Interviewer: The target is a Nodule Cysteine-Rich (NCR) secreted peptide from the 50 kb inversion clade.

Its sequence: MKLHFPLLFLLLTLFTTKPLQGAEQPEEVRDTSGNLVRNSINYFILPSSIQCGTRCEMALLNTNKTCPLDVVEEEEAMQFSFVPFNFKKGVIRVSTDLNVIHSFPTNCSTSSVTVWKVDKVDVATSQRFVTTGGVQGNPGRETVDNWFKIERFESGYKLVFCPTVCRECEVVCKDIGIFLDENRNTRFVLSDFPFGVKFQRACCE

The starting minibinder: SEQVKQVVELIETLAELVANGEADEETKEFAREVLKGAGALLNELLIKFRRTGSDEDFKDFSALYAAATGHASELRRALQ

Backbone model:
Amino acid sequence: MKLHFPLLFLLLTLFTTKPLQGAEQPEEVRDTSGNLVRNSINYFILPSSIQCGTRCEMALLNTNKTCPLDVVEEEEAMQFSFVPFNFKKGVIRVSTDLNVIHSFPTNCSTSSVTVWKVDKVDVATSQRFVTTGGVQGNPGRETVDNWFKIERFESGYKLVFCPTVCRECEVVCKDIGIFLDENRNTRFVLSDFPFGVKFQRACCE
Amino acid sequence: SEQVKQVVELIETLAELVANGEADEETKEFAREVLKGAGALLNELLIKFRRTGSDEDFKDFSALYAAATGHASELRRALQ
Repeated sequence: MKLHFPLLFLLLTLFTTKPLQGAEQPEEVRDTSGNLVRNSINYFILPSSIQCGTRCEMALLNTNKTCPLDVVEEEEAMQFSFVPFNFKKGVIRVSTDLNVIHSFPTNCSTSSVTVWKVDKVDVATSQRFVTTGGVQGNPGRETVDNWFKIERFESGYKLVFCPTVCRECEVVCKDIGIFLDENRNTRFVLSDFPFGVKFQRACCE
Repeated sequence: SEQVKQVVELIETLAELVANGEADEETKEFAREVLKGAGALLNELLIKFRRTGSDEDFKDFSALYAAATGHASELRRALQ
């Protein structure tokens, strides 16, 4: 009677050599100093390229002389913070749903916060612009266009629109990239060509 | 510029080959590399435009962007 020992040994080695299946958290996001990017801390969002001249920093601008403000590159950098879907975590990680907010008053805000969102397709340009007038929090169908992720890209990061806060919503995932409009504004749009970014902590000497 | 014009023409040619079903796997892989290169070139053209502010640099960025988004999106779908 054959004991089938070689088969049992092979099965045991497959089970014992199989990696333990544990919870794998997404990679932490780091700022330009190598420190963790944290919830509700303010950052400048900078291009990852070192050959940036003027008008290189993410800001808010009234491109149509009406509200809401649009997300653009400008020479006067503005501060943004990231508020993840899971409010209990203080550390920002790649591949997590988050709001991007500007917490200082603007000409377009009746509140103290300005929340990024993705707009409908613009008929004139066929682009989907990154703008503001979103609502912070409330994950689900009503806010699906307000949620962004940070992902690794080359030696830095990219911003993406790929929300997972509404499983039943049909979302076409796209990266955030640059568009030069007819007035030569550097607009942010949903794109196949990501704009590389890095995060510089804005606080405080 | 002549470099941008050549890259635009290359993208258009590859998109036509893929759309007609005439691209083998080697050509499809080359098309993927061209799309990656177009993204890098768009970034370089943007940096140049920011430095110079010139009409030529604006037109170079806009021409490549139009070709890359118009044909590159179709090409990416077909390369899936």

All structures and binding changes here are model predictions, so experiments might tell a different story. What happens with p.Phe58Asp, in the binder's third helix?

Designer: Computed binding goes down sharply. Phe58 rests against the target's Leu180 and Arg184, and with aspartate there is no reliable bound arrangement. A short, charged side chain is probably a poor substitute for a ring covering leucine. The starting design remains the template, the best so far, on which each new design is built.

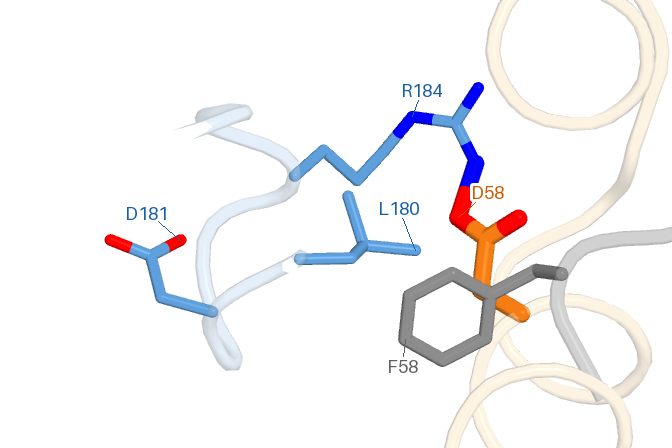
The swap p.Phe58Asp, with the old side chain gray, the new one orange, and target residues Leu180, Asp181 and Arg184 blue. Dashes in these pictures mark polar contacts in a single prediction; the text goes by what most predictions agree on, which may be fewer bonds.

Interviewer: What about p.Gly39Gln, in the second helix?

Designer: It sends computed binding far down, so glycine stays. Gly39 only grazes the target's Phe193, and the glutamine design cannot be placed with confidence. Having no side chain may be what lets the helix approach so closely.

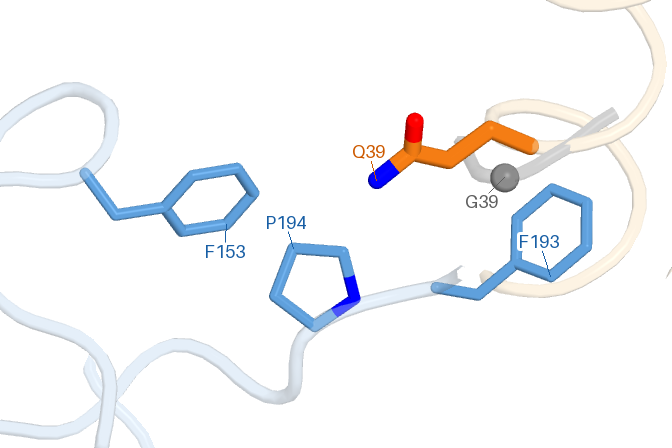
The swap p.Gly39Gln beside target residues Phe153, Phe193 and Pro194.

Interviewer: And p.Ser73Asn, in the third helix?

Designer: Computed binding holds about level. Serine hydrogen-bonds to the target's Asp192, whereas asparagine merely brushes that residue and Lys174. The bond seems dispensable, though the template keeps serine.

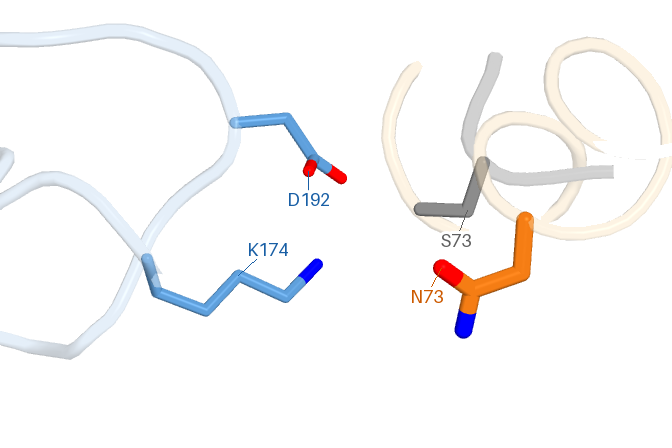
The swap p.Ser73Asn with target residues Lys174 and Asp192.

Interviewer: How does p.Gly39Met fare?

Designer: Computed binding goes down steeply, and the swap is dropped. Glycine's light touch on the target's Phe193 gives way to an uncertain complex. Since polar glutamine and nonpolar methionine both fail, lack of room is the likely cause.

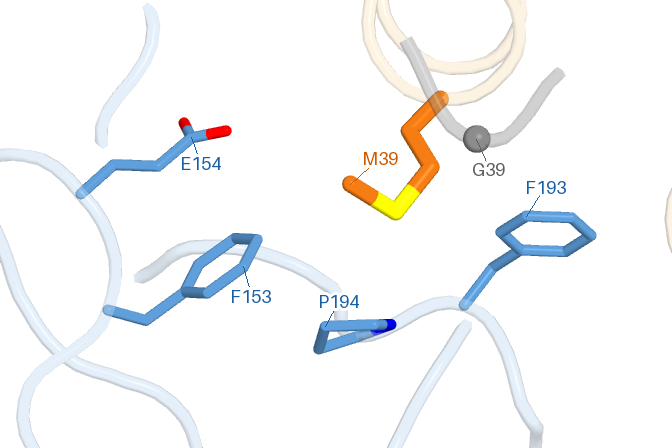
The swap p.Gly39Met among target residues Phe153, Glu154, Phe193 and Pro194.

Interviewer: What does p.Gln3Met do in the first helix?

Designer: It leaves computed binding essentially unchanged, and the template stands. Neither side chain makes lasting contact with the target.

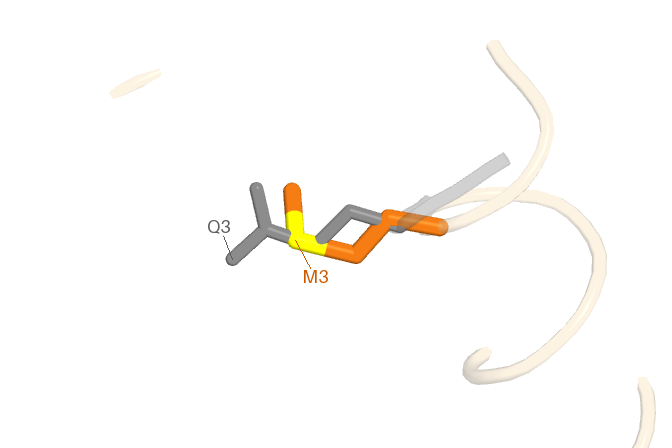
The swap p.Gln3Met, with no target residue near enough to draw.

Interviewer: Suppose a design pairs p.Phe49Asp in the second helix with p.Arg76Ile in the third?

Designer: Computed binding goes down heavily, so neither is kept. In the template, Phe49 lies against the target's Leu180 and Arg184, while Arg76 forms a salt bridge with its Asp192. The new design has no dependable placement. Losing the ring, the positive charge or both could be responsible.

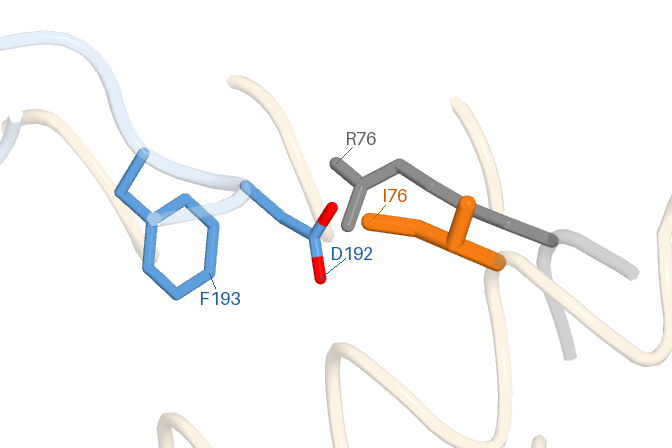
The swap p.Arg76Ile near target residues Asp192 and Phe193.

Interviewer: What comes of p.Phe61Ala, in the third helix?

Designer: A large drop in computed binding, so phenylalanine stays. Its ring sits against the target's Leu180, and with alanine no convincing complex emerges. A methyl group probably leaves a hole in that hydrophobic patch.

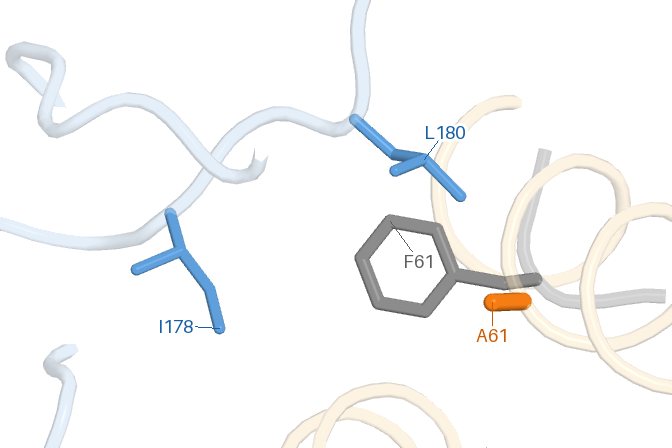
The swap p.Phe61Ala beside target residues Ile178 and Leu180.

Interviewer: What about p.Asn43Arg, in the second helix?

Designer: Computed binding goes up, and this design becomes the template. Asparagine hardly reaches the target's Ser49, while arginine leans on its Ile50, so the extra length may help. The binder's Ile47 also moves from target Gln51 to Ile50, and the binder's Arg50 adds packing against target Glu73.

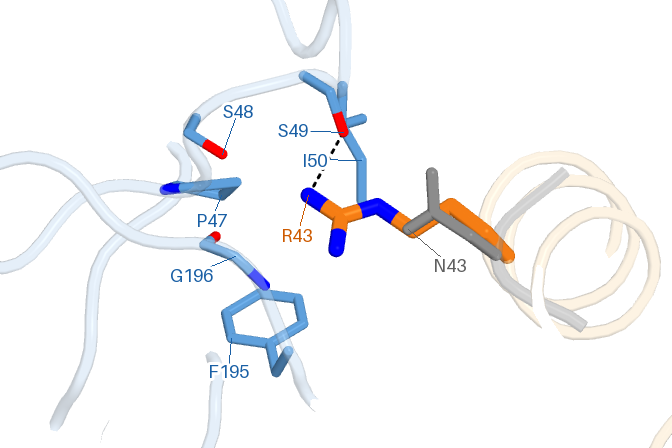
The swap p.Asn43Arg with target residues including Ser49, Ile50 and Phe195.

Interviewer: How does p.Phe49Trp compare with that template?

Designer: Computed binding goes down, and Phe49 is retained. Tryptophan meets the same target residues, Leu180 and Arg184. Meanwhile, binder Ile47 slips from target Ile50 back to Gln51, and binder Arg50 gains a hydrogen bond to the backbone of target Glu73. The larger ring may nudge the helix, but the contacts give no clear explanation.

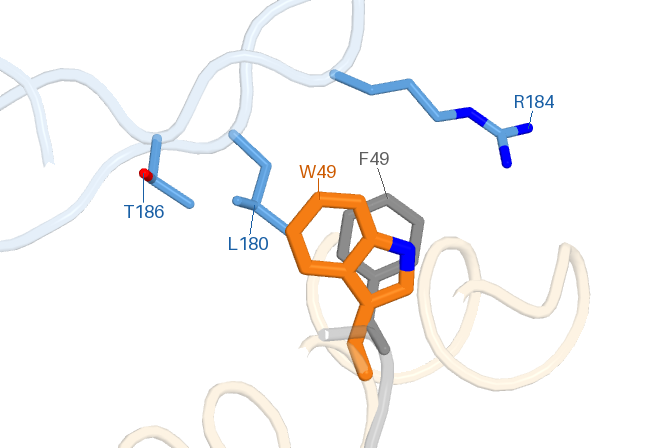
The swap p.Phe49Trp near target residues Leu180, Arg184 and Thr186.

Interviewer: And p.Leu46Lys in the second helix, together with p.Tyr65Phe in the third?

Designer: Together they take computed binding far down, and both are discarded. Leu46 nestles against the target's Ile178 and Leu180, while Tyr65 touches its Phe179 and Gln127 and hydrogen-bonds to the latter. With both swaps, the binder's placement is unresolved. Burying lysine's charge could be costly, as could removing tyrosine's hydroxyl, and this design cannot separate the two.

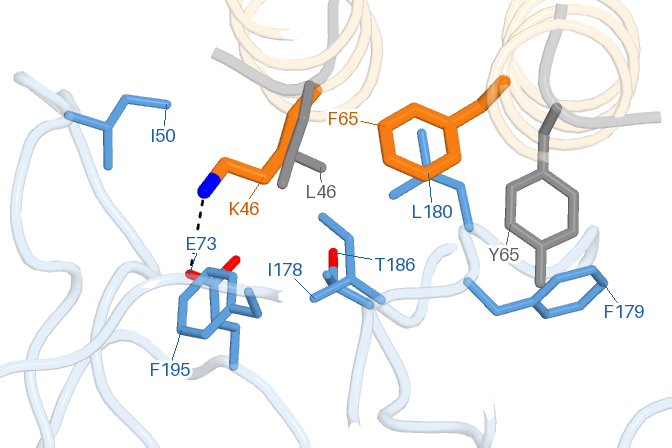
The swaps p.Leu46Lys and p.Tyr65Phe with target residues including Ile178, Phe179 and Leu180.

Interviewer: What happens with p.Phe58Thr and p.Arg76His?

Designer: Computed binding goes down, leaving the template as it is. Unlike phenylalanine, Thr58 misses the target's Leu180, though it touches Glu182 and Arg184 there and hydrogen-bonds to the arginine. His76 loses the hold that Arg76 has on target Asp192, including a salt bridge and a bond to its backbone. Either loss could matter, and the whole binder shifts too, so the blame is hard to assign.

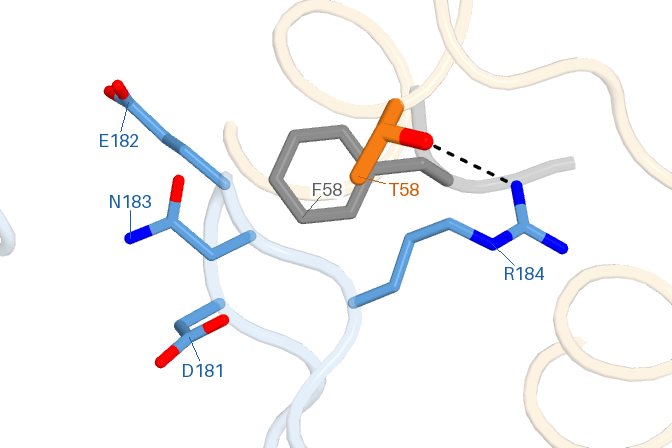
The swap p.Phe58Thr near target residues Asp181 to Arg184, with the old binder overlaid on the new pose.

Interviewer: How about p.Arg50Lys, in the second helix, with p.Arg76Lys?

Designer: With this pair computed binding goes up, and both enter the template. Binder position 50 trades a salt bridge with target Glu73 for a hydrogen bond to target Thr186. Lys76 packs less against target Asp192 but preserves the salt bridge and backbone bond. Lysine's smaller charged tip may fit better at either site, but neither swap can take the credit alone.

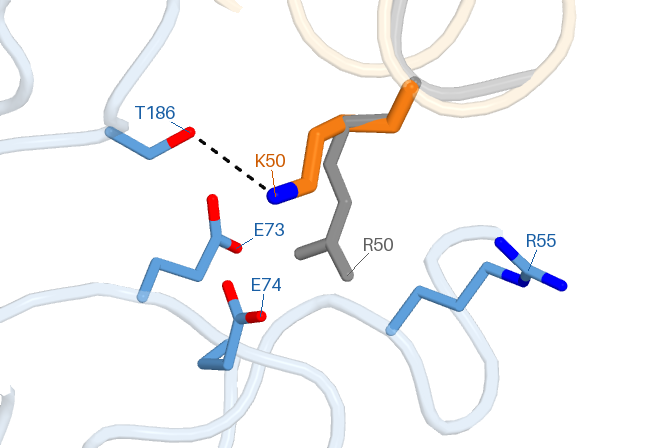
The swap p.Arg50Lys near target residues Arg55, Glu73, Glu74 and Thr186, with the old binder overlaid on the new pose.

Interviewer: What does p.Arg32Lys do in the second helix?

Designer: Computed binding hardly moves, so Arg32 stays. Neither residue engages the target consistently from this position.

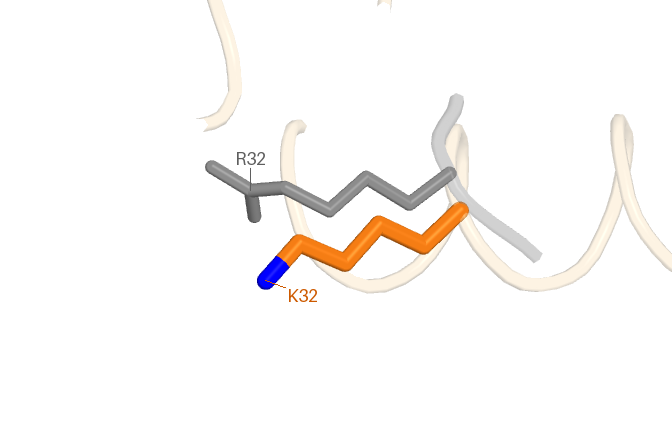
The swap p.Arg32Lys, with no target residue within drawing range.

Interviewer: And p.Ile47Met, along the same helix?

Designer: Computed binding is about the same again. In this template Ile47 only skims the target's Ser49 and Gln51, while methionine settles against its Cys52. That loop contact apparently adds little, and isoleucine remains.

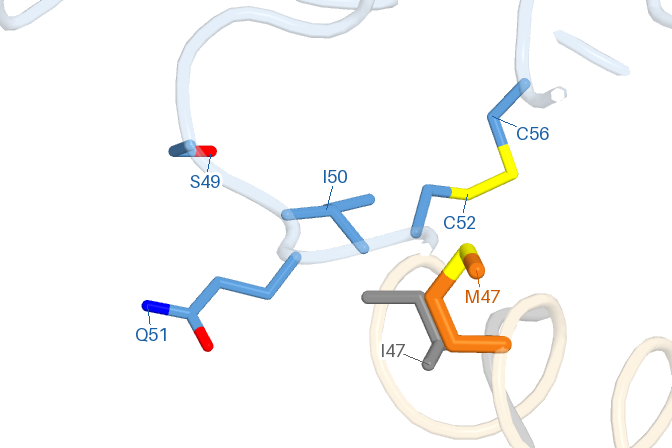
The swap p.Ile47Met with target residues including Ser49, Gln51 and Cys52.

Interviewer: What comes of p.Leu46Tyr?

Designer: Computed binding goes up, making this the template. Tyrosine keeps leucine's contacts with the target's Ile178 and Leu180 and extends to its Phe195 and Thr186. It also hydrogen-bonds to Thr186, while the binder's Lys50 gives up that bond. The ring plausibly covers more hydrophobic surface while its hydroxyl finds a polar partner, a combination lysine cannot offer here.

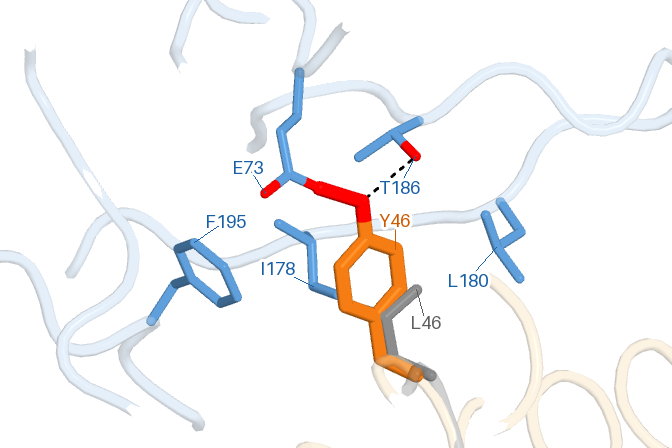
The swap p.Leu46Tyr among target residues including Ile178, Leu180, Thr186 and Phe195.

Interviewer: How does p.Glu44Ser fare, also in the second helix?

Designer: It makes no real difference to computed binding and is not carried forward. Glutamate has no stable partner on the target, and serine finds none either.

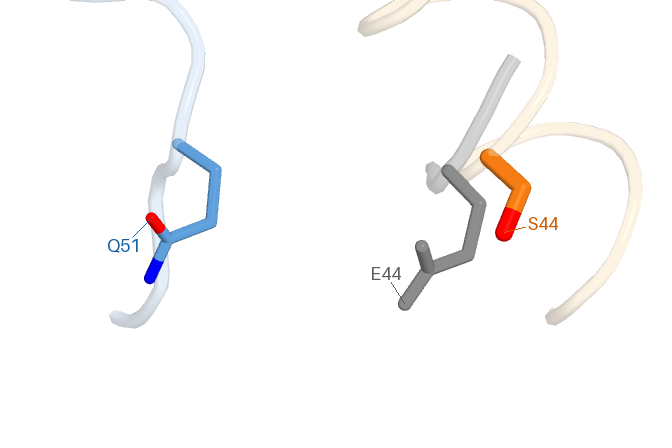
The swap p.Glu44Ser with target residue Gln51.

Interviewer: What about p.Phe49Glu combined with p.Lys76Arg?

Designer: Computed binding goes down a long way, so the template is unchanged. Glu49 abandons phenylalanine's contacts with the target's Leu180 and Arg184. Packing also lapses between binder Tyr46, Phe61 and Ala72 and target Phe195, Ile178 and Asp192, respectively, although binder Lys50 regains its bond to target Thr186. Arg76 keeps lysine's contacts with target Asp192 and makes a salt bridge that lysine lacks in this template. The missing ring is thus the likelier cause, though it is not isolated.

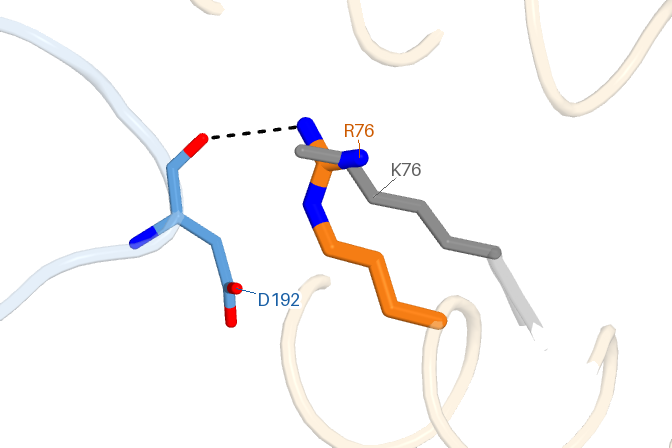
The swap p.Lys76Arg beside target residue Asp192.

Interviewer: Which design is best overall?

Designer: The one carrying p.Asn43Arg, p.Leu46Tyr, p.Arg50Lys and p.Arg76Lys. Its computed binding is far above that of the start, and its interface is confidently predicted.

Its sequence: SEQVKQVVELIETLAELVANGEADEETKEFAREVLKGAGALLRELYIKFKRTGSDEDFKDFSALYAAATGHASELKRALQ

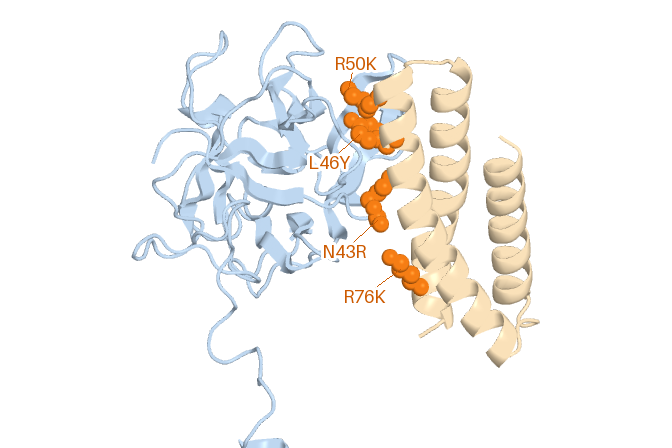
The whole final complex, with the target pale blue, the binder pale orange and side chains that differ from the start as orange spheres.

Interviewer: So what does this target want from a binder?

Designer: The predictions favor aromatic cover around the target's Leu180, supplied by binder Tyr46, Phe49, Phe58 and Phe61, with Tyr46 also bonding to target Thr186. A second hydrophobic patch, on target Phe193, takes binder Leu35, Leu42, Ala68, Thr69 and Ala72.

Around these patches, the predictions favor complementary polar groups. Binder position 43 benefits from a long, positive arginine, which in the final design rests on target Phe153 and pairs with Glu154. Lysines at binder positions 50 and 76 are favored as a pair, with Lys76 meeting target Asp192. Binder Asp55 forms a salt bridge with target Arg184, and binder Tyr65 hydrogen-bonds to target Gln127, though neither contribution is isolated.

The predictions argue against long side chains at binder position 39, alanine at 61, tryptophan at 49 and aspartate at 58. Charges at 46 and 49 also look unfavorable, although that evidence comes only from paired swaps.